The target, a DUF600 family protein from Lachnospiraceae: MDEILFQSIFDELQEGLPEVWKKIVFYASYTEDSYGMKYYVDLGDGEYRDCYSIGNVTNIQLMRLFMNIDKCIAHVRVNLEKEIRWNVMTMIVDSSGSFRTEFDYSDKNEDFISYEKEWKCFYLK

The starting binder, a nanobody (VHH): EVQLVESGGGLVQPGGSLRLSCAASGFSIRNADMSWVRQAPGKGLEWVSYIISFGGNKNYADSVKGRFTISRDNSKNTLYLQMNSLRAEDTASYYCARDVNDFSDNTVWGQGTLVTVSS

Predicted starting complex, target first:
């Protein structure tokens, strides 16, 4: 079940990727009634670029992509028991097709800015 | 016929607030993904916020997060955007849109309402 979800997310992300890329880090953060999504791409030089900075897709195309990803995630996530309902999902994919997904269950609602800063430091190195 | 009509734009000083409304007719907004999109003079379209029909999840662009709030009133068939702590860079025409993510030709756009943030 989770593998089908992760494949669906990656299928949507592929619509937003340039032809050549080495590694993607996808970020999805959920609260009670909202979320945030972003992805970062290493094109092969070891430097991650924010999805808005790559220039290969329009701003509206990114909105459509994130709306469609939420439709995949929200159905599954809302039905999880509270104890296993994650708040942040990080999905890491390399160009070989290897991927992993990591979850954070902590309540980050109190300090989003600090959380995202630490997340970037940990995952985008 | 399906129609979206925005209102609530105007001239406001930096730090001020405005509430935009989008009155929908010809469909129920509870059944649609609804969006606010803006266009600054001479720039491309930039999404601002949206609310998904299933589950009611909301998303905000980083540039407006914490300052803007999207909401809907299904009984009035109206979408809202509460804009607080306005900045000069928020100056734009604001458009309400339905089903921007639909692969079929169901996307509907309003005519827009102008917000000018100027000291």

The site centered on a helical stretch of the target bearing hydrophobic Ile60, Met63 and Met67 beside charged Arg64, Asp70 and Lys71, together with a neighboring loop and strand carrying Asp33 and Tyr35. Both the binder's framework and its CDR loops met this surface. Numbering is sequential along each chain, without an antibody scheme. All structures here were computed, so every effect on binding is a prediction rather than a measurement.

## Step 1: F54D, N57Y

In CDR2, F54D replaced a ring resting on target His75, and N57Y an amide that touched target Tyr35 and hydrogen-bonded to Asp70. Predicted affinity decreased, and the starting design was retained. Binder Tyr57 kept that bond and reached target Ala74, but binder Asp54 found no steady partner. The pose shifted and some packing on target Ile60, Met63 and Met67 was lost, which may explain the decline.

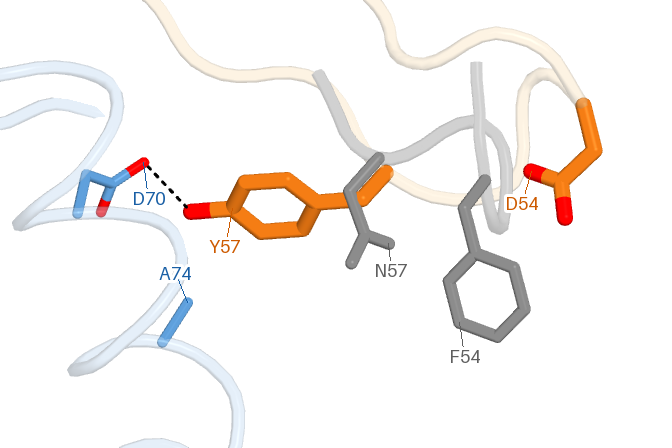
N57Y and F54D near target Asp70 and Ala74, with old side chains gray, new ones orange and target residues blue. Only one of the repeated predictions is pictured each time, with dashes for its possible hydrogen bonds; the text counts only contacts that most of the models share.

## Step 2: I52D, F54D, F103Y

I52D, F54D and F103Y changed residues that, respectively, lay against target Met67 and Lys71, rested on His75, and grazed Arg64 and Asn68. The variant was expected to be a far weaker binder and was dropped. It could not be placed reliably, perhaps because two carboxylates were poor substitutes for nonpolar packing.

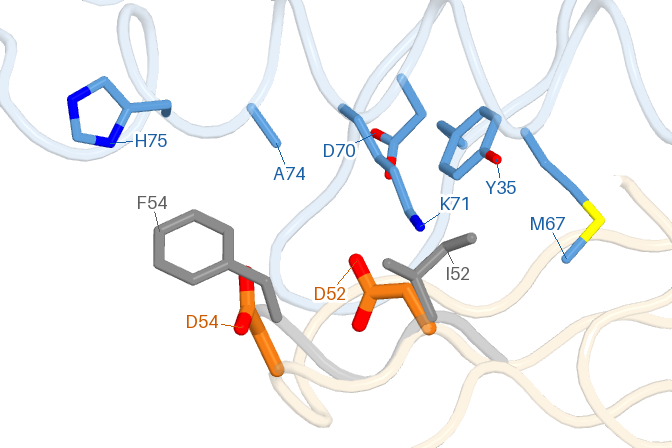
I52D and F54D overlaid on the earlier pose, near target Met67, Asp70, Lys71 and His75.

## Step 3: N57L, D102K

N57L removed the amide contacting target Tyr35 and Asp70, while D102K reversed a CDR3 charge that brushed target Arg64. Predicted affinity increased, making this the best design so far. Binder Leu57 packed against target Tyr30, Asp33 and Tyr35, whereas binder Lys102 made no lasting contact. Leucine's fit against the aromatic rings plausibly outweighed losing the hydrogen bond and binder Lys58's salt bridge to target Asp33, though neither replacement was tested alone.

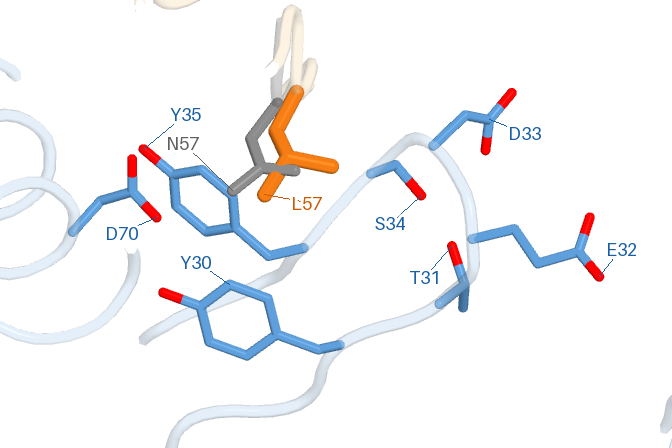
N57L beside target Tyr30, Asp33, Tyr35 and Asp70.

## Step 4: Y50L, N101D

Y50L replaced a tyrosine that hydrogen-bonded to target Tyr35 and packed against it, Met63 and Met67. N101D charged an amide that touched target Arg64 and Met67 and bonded to Asn68. The pair was predicted to be strongly deleterious and was discarded. No dependable pose emerged; leucine probably could not supply the tyrosine's combination of reach and hydrogen bonding.

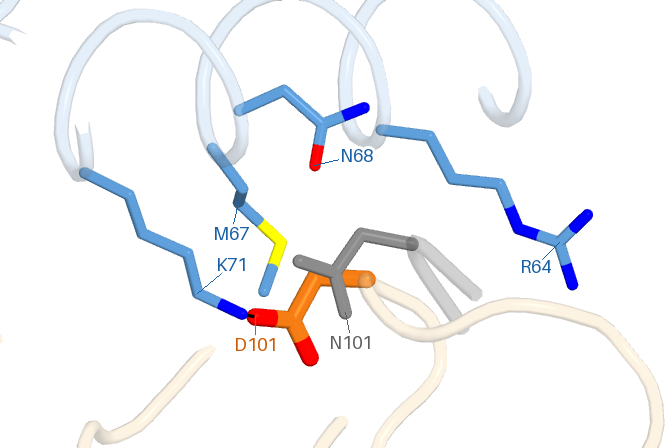
N101D among target Arg64, Met67, Asn68 and Lys71.

## Step 5: F54R, G56P, L57Y

F54R replaced a ring now lying on target Ala74, His75 and Val78, G56P a glycine skimming target Asp33, and L57Y the leucine against target Tyr30, Asp33 and Tyr35. Predicted affinity decreased sharply, so none was kept. The binding geometry was uncertain, but proline may have distorted CDR2 while the other replacements disturbed its nonpolar contacts.

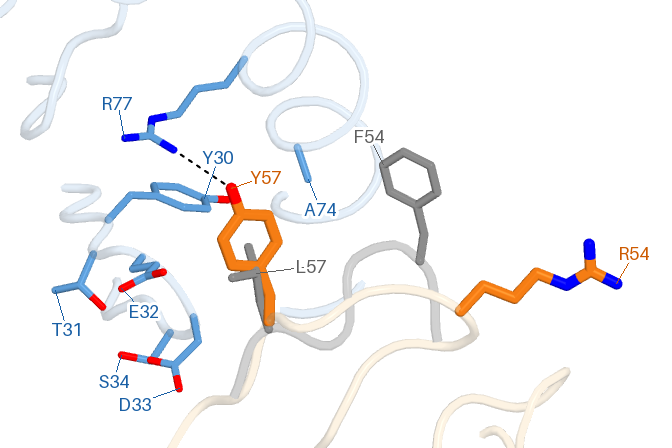
L57Y and F54R with target Tyr30, Asp33, Ala74 and Arg77.

## Step 6: K58Y, V100Y

K58Y altered a residue paired through its backbone with target Asp33 and Tyr35. V100Y enlarged a valine that touched target Met63 and Met67 and made a backbone hydrogen bond to Arg64. The result was expected to be a much weaker binder and was set aside. Its contacts could not be assigned, though two bulky rings may have crowded the interface.

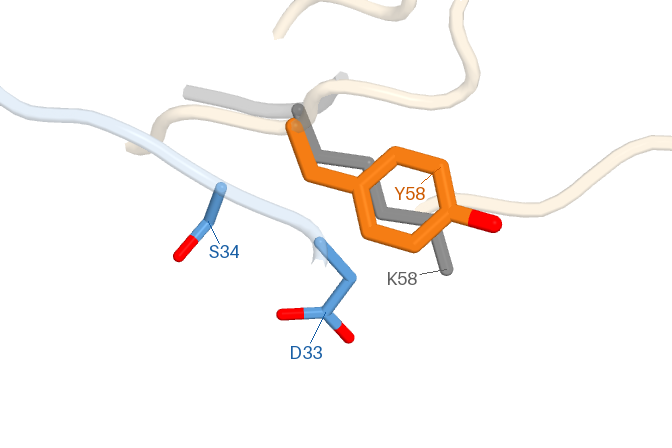
K58Y overlaid on the earlier pose, beside target Asp33 and Ser34.

## Step 7: D33N, K58R, N59F

D33N neutralized a CDR1 residue that touched target Met67 and formed a salt bridge with Lys71. K58R changed the backbone-paired lysine, and N59F an asparagine lying on target Tyr35. Together they were predicted to be highly deleterious and were rejected. The model gave no trustworthy pose; losing the salt bridge is one possible cause.

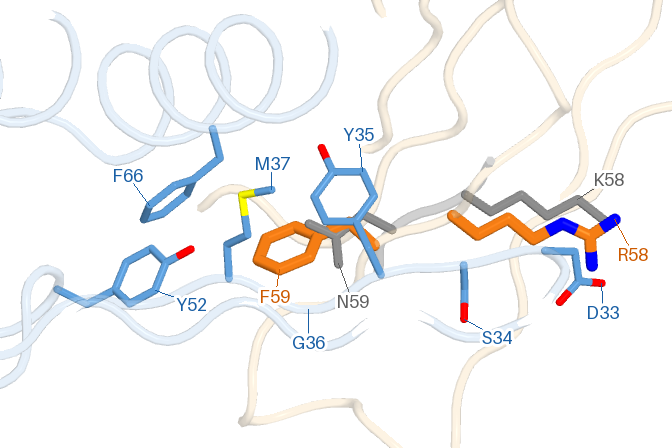
N59F and K58R near target Asp33, Tyr35, Tyr52 and Phe66.

## Step 8: Y50G, K58L, N101D

Y50G removed the ring spanning target Tyr35, Met63 and Met67, K58L changed the backbone partner of target Asp33 and Tyr35, and N101D replaced the amide bonded to target Asn68. Predicted affinity decreased greatly, leaving the step 3 design in place. No pose was reliable, and glycine likely left a gap in the middle of the interface.

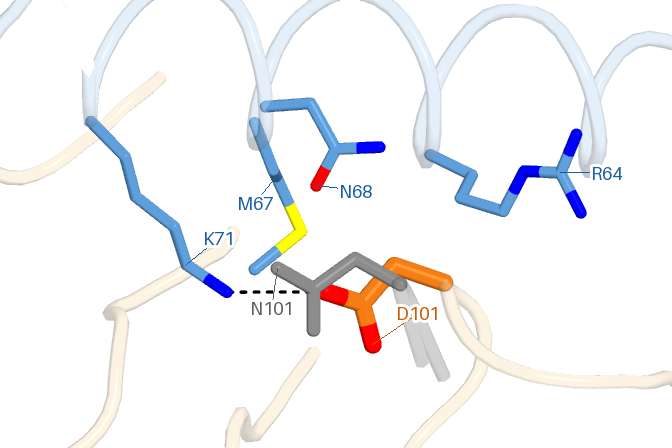
N101D beside target Arg64, Met67, Asn68 and Lys71.

## Step 9: S35I, I52T, F54Y

S35I enlarged a serine touching target Met63, I52T shortened an isoleucine on target Met67, and F54Y added a hydroxyl to the ring on target Ala74, His75 and Val78. The combination was predicted to be beneficial and became the best design so far. Binder Ile35 still met target Met63, binder Thr52 only grazed target Tyr35 and Asp70, and binder Tyr54 rested on target Ala74. Binder Asn101 lost its packing and hydrogen bond. Isoleucine may suit methionine better than serine does, but the contacts do not clearly explain the gain.

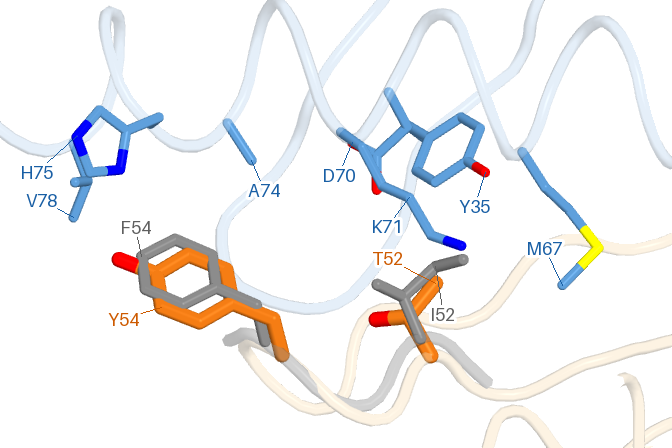
F54Y and I52T near target Tyr35, Met67, Asp70, Ala74 and His75.

## Step 10: Y54F, K58T

Y54F took the hydroxyl off the ring on target Ala74, and K58T shortened the lysine paired with target Asp33 and Tyr35. This variant was expected to be a far weaker binder and was not kept. Binder Phe54 had no stable contact, while Thr58 preserved the pairing and added a hydrogen bond to target Asp33's backbone. These modest changes leave the size of the drop unexplained.

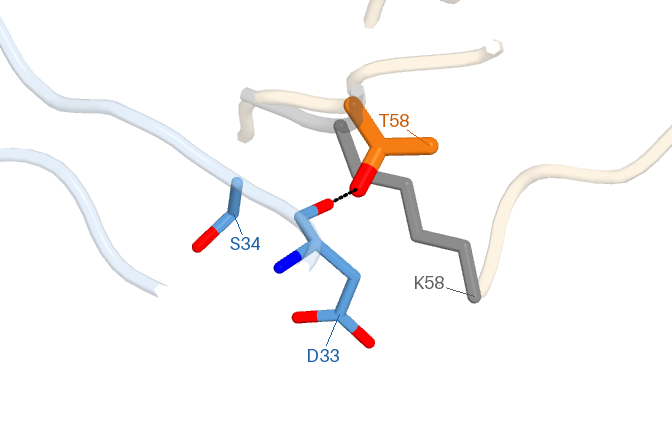
K58T next to target Asp33 and Ser34.

## Step 11: I35H, Y50F, N101Q

I35H replaced the isoleucine on target Met63, Y50F removed the hydroxyl bonded to target Tyr35, and N101Q lengthened an amide just reaching target Asn68 and Lys71. Predicted affinity decreased steeply, and all three were dropped. The binder had no well-defined placement, possibly reflecting the missing hydrogen bond and a polar ring beside methionine.

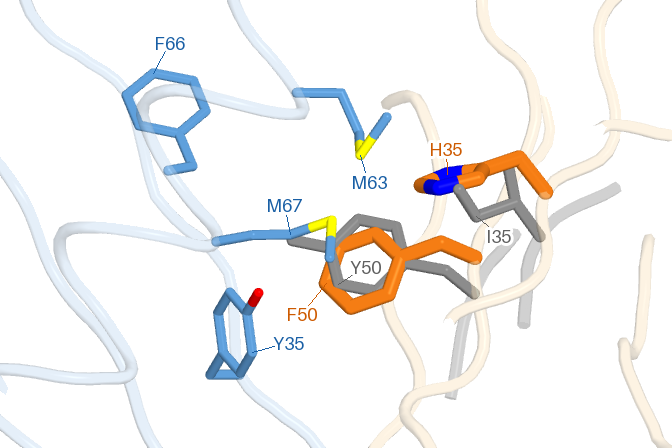
Y50F and I35H with target Tyr35, Met63, Phe66 and Met67.

## Step 12: Y50R, L57R

Y50R and L57R replaced two residues packed against target Tyr35, the first also touching target Met63 and Met67, the second Tyr30 and Asp33. They were predicted to be severely deleterious and were discarded. No convincing complex formed in the model, presumably because charged side chains suited these largely nonpolar patches poorly.

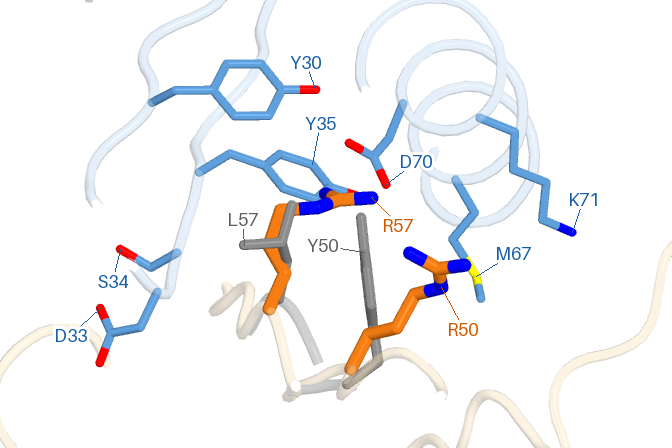
Y50R and L57R overlaid on the earlier pose, near target Tyr30, Tyr35 and Met67.

## Step 13: D99L, V100L

In CDR3, D99L replaced an aspartate salt-bridged to target Arg64, and V100L a valine lightly touching the same arginine. A large decrease in predicted affinity ruled the pair out. New contacts could not be established, but leaving the arginine without this acidic partner is a plausible cause.

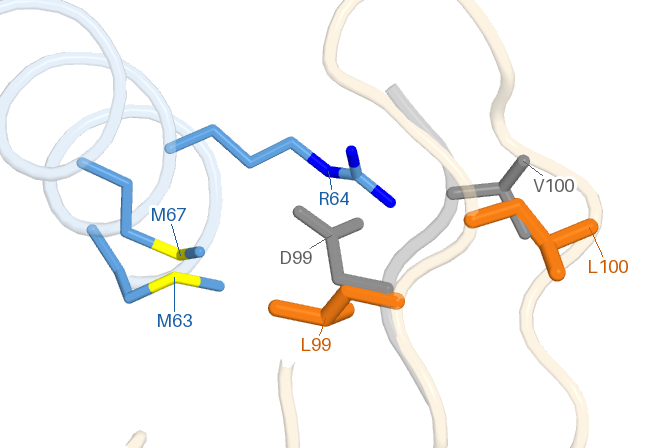
D99L and V100L near target Met63, Arg64 and Met67.

## Step 14: Y50L, N59V

Y50L and N59V changed two residues lying on target Tyr35, the tyrosine also covering target Met63 and Met67. The variant was expected to be a much weaker binder, so the step 9 design stood. Its pose was unresolved, as with every replacement of binder Tyr50, again suggesting that this tyrosine mattered.

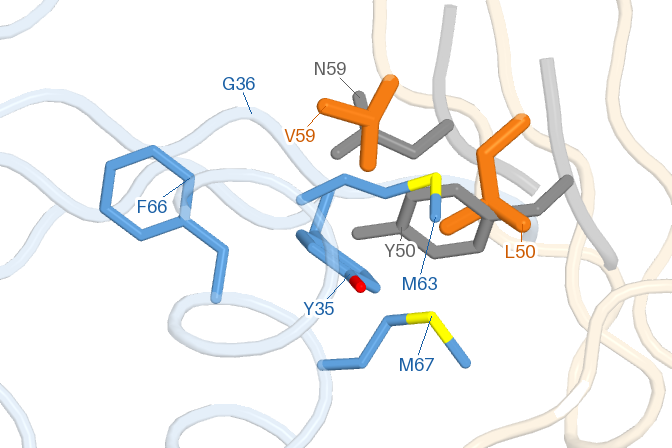
Y50L and N59V beside target Tyr35, Met63, Phe66 and Met67.

## Step 15: F103Y, S104G

F103Y and S104G altered two CDR3 residues with no persistent target contact. Predicted affinity increased, and both were kept. Each new residue only brushed target Arg64, but binder Lys102 gained a backbone hydrogen bond to target Asn68. Glycine's flexibility may have let the loop settle closer, although the two effects were not separated.

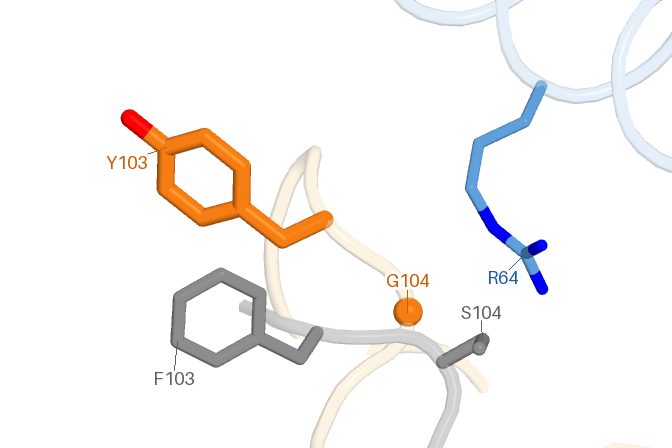
F103Y and S104G near target Arg64, with the old binder overlaid on the new pose.

## The final design

The best design overall carried S35I, I52T, F54Y, N57L, D102K, F103Y and S104G. Its interface was modeled with confidence, and it was expected to be a far stronger binder than the start.

Final sequence: EVQLVESGGGLVQPGGSLRLSCAASGFSIRNADMIWVRQAPGKGLEWVSYITSYGGLKNYADSVKGRFTISRDNSKNTLYLQMNSLRAEDTASYYCARDVNKYGDNTVWGQGTLVTVSS

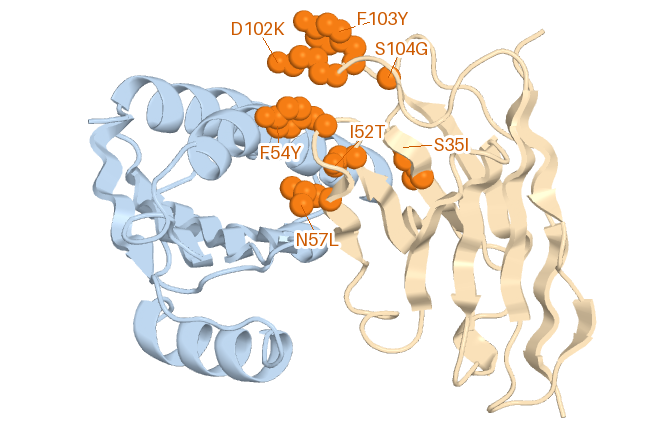
The final complex, with the target pale blue, the binder pale orange and side chains that differ from the start as orange spheres.

## What this target wants

The predictions favored nonpolar cover for target Ile60, Met63 and Met67, supplied by binder Ile35, Val37, Leu45, Trp47 and Tyr50, the last also hydrogen-bonding to target Tyr35. Elsewhere in CDR2, they favored leucine at 57 against target Tyr30 and Tyr35, an aromatic ring at 54 near target Ala74 and His75, and lysine at the backbone-paired position 58.

Complementary charges surrounded this core: binder Asp33, Asp62, Asp99 and Lys102 paired with target Lys71, Lys38, Arg64 and Glu12, respectively. CDR3 fared best with Tyr103 and Gly104.

The predictions disfavored variants that replaced binder Tyr50 or Lys58, neutralized binder Asp33 or Asp99, or put charges at binder positions 52, 54 or 57. Because every step combined replacements, these preferences for individual positions remain inferences.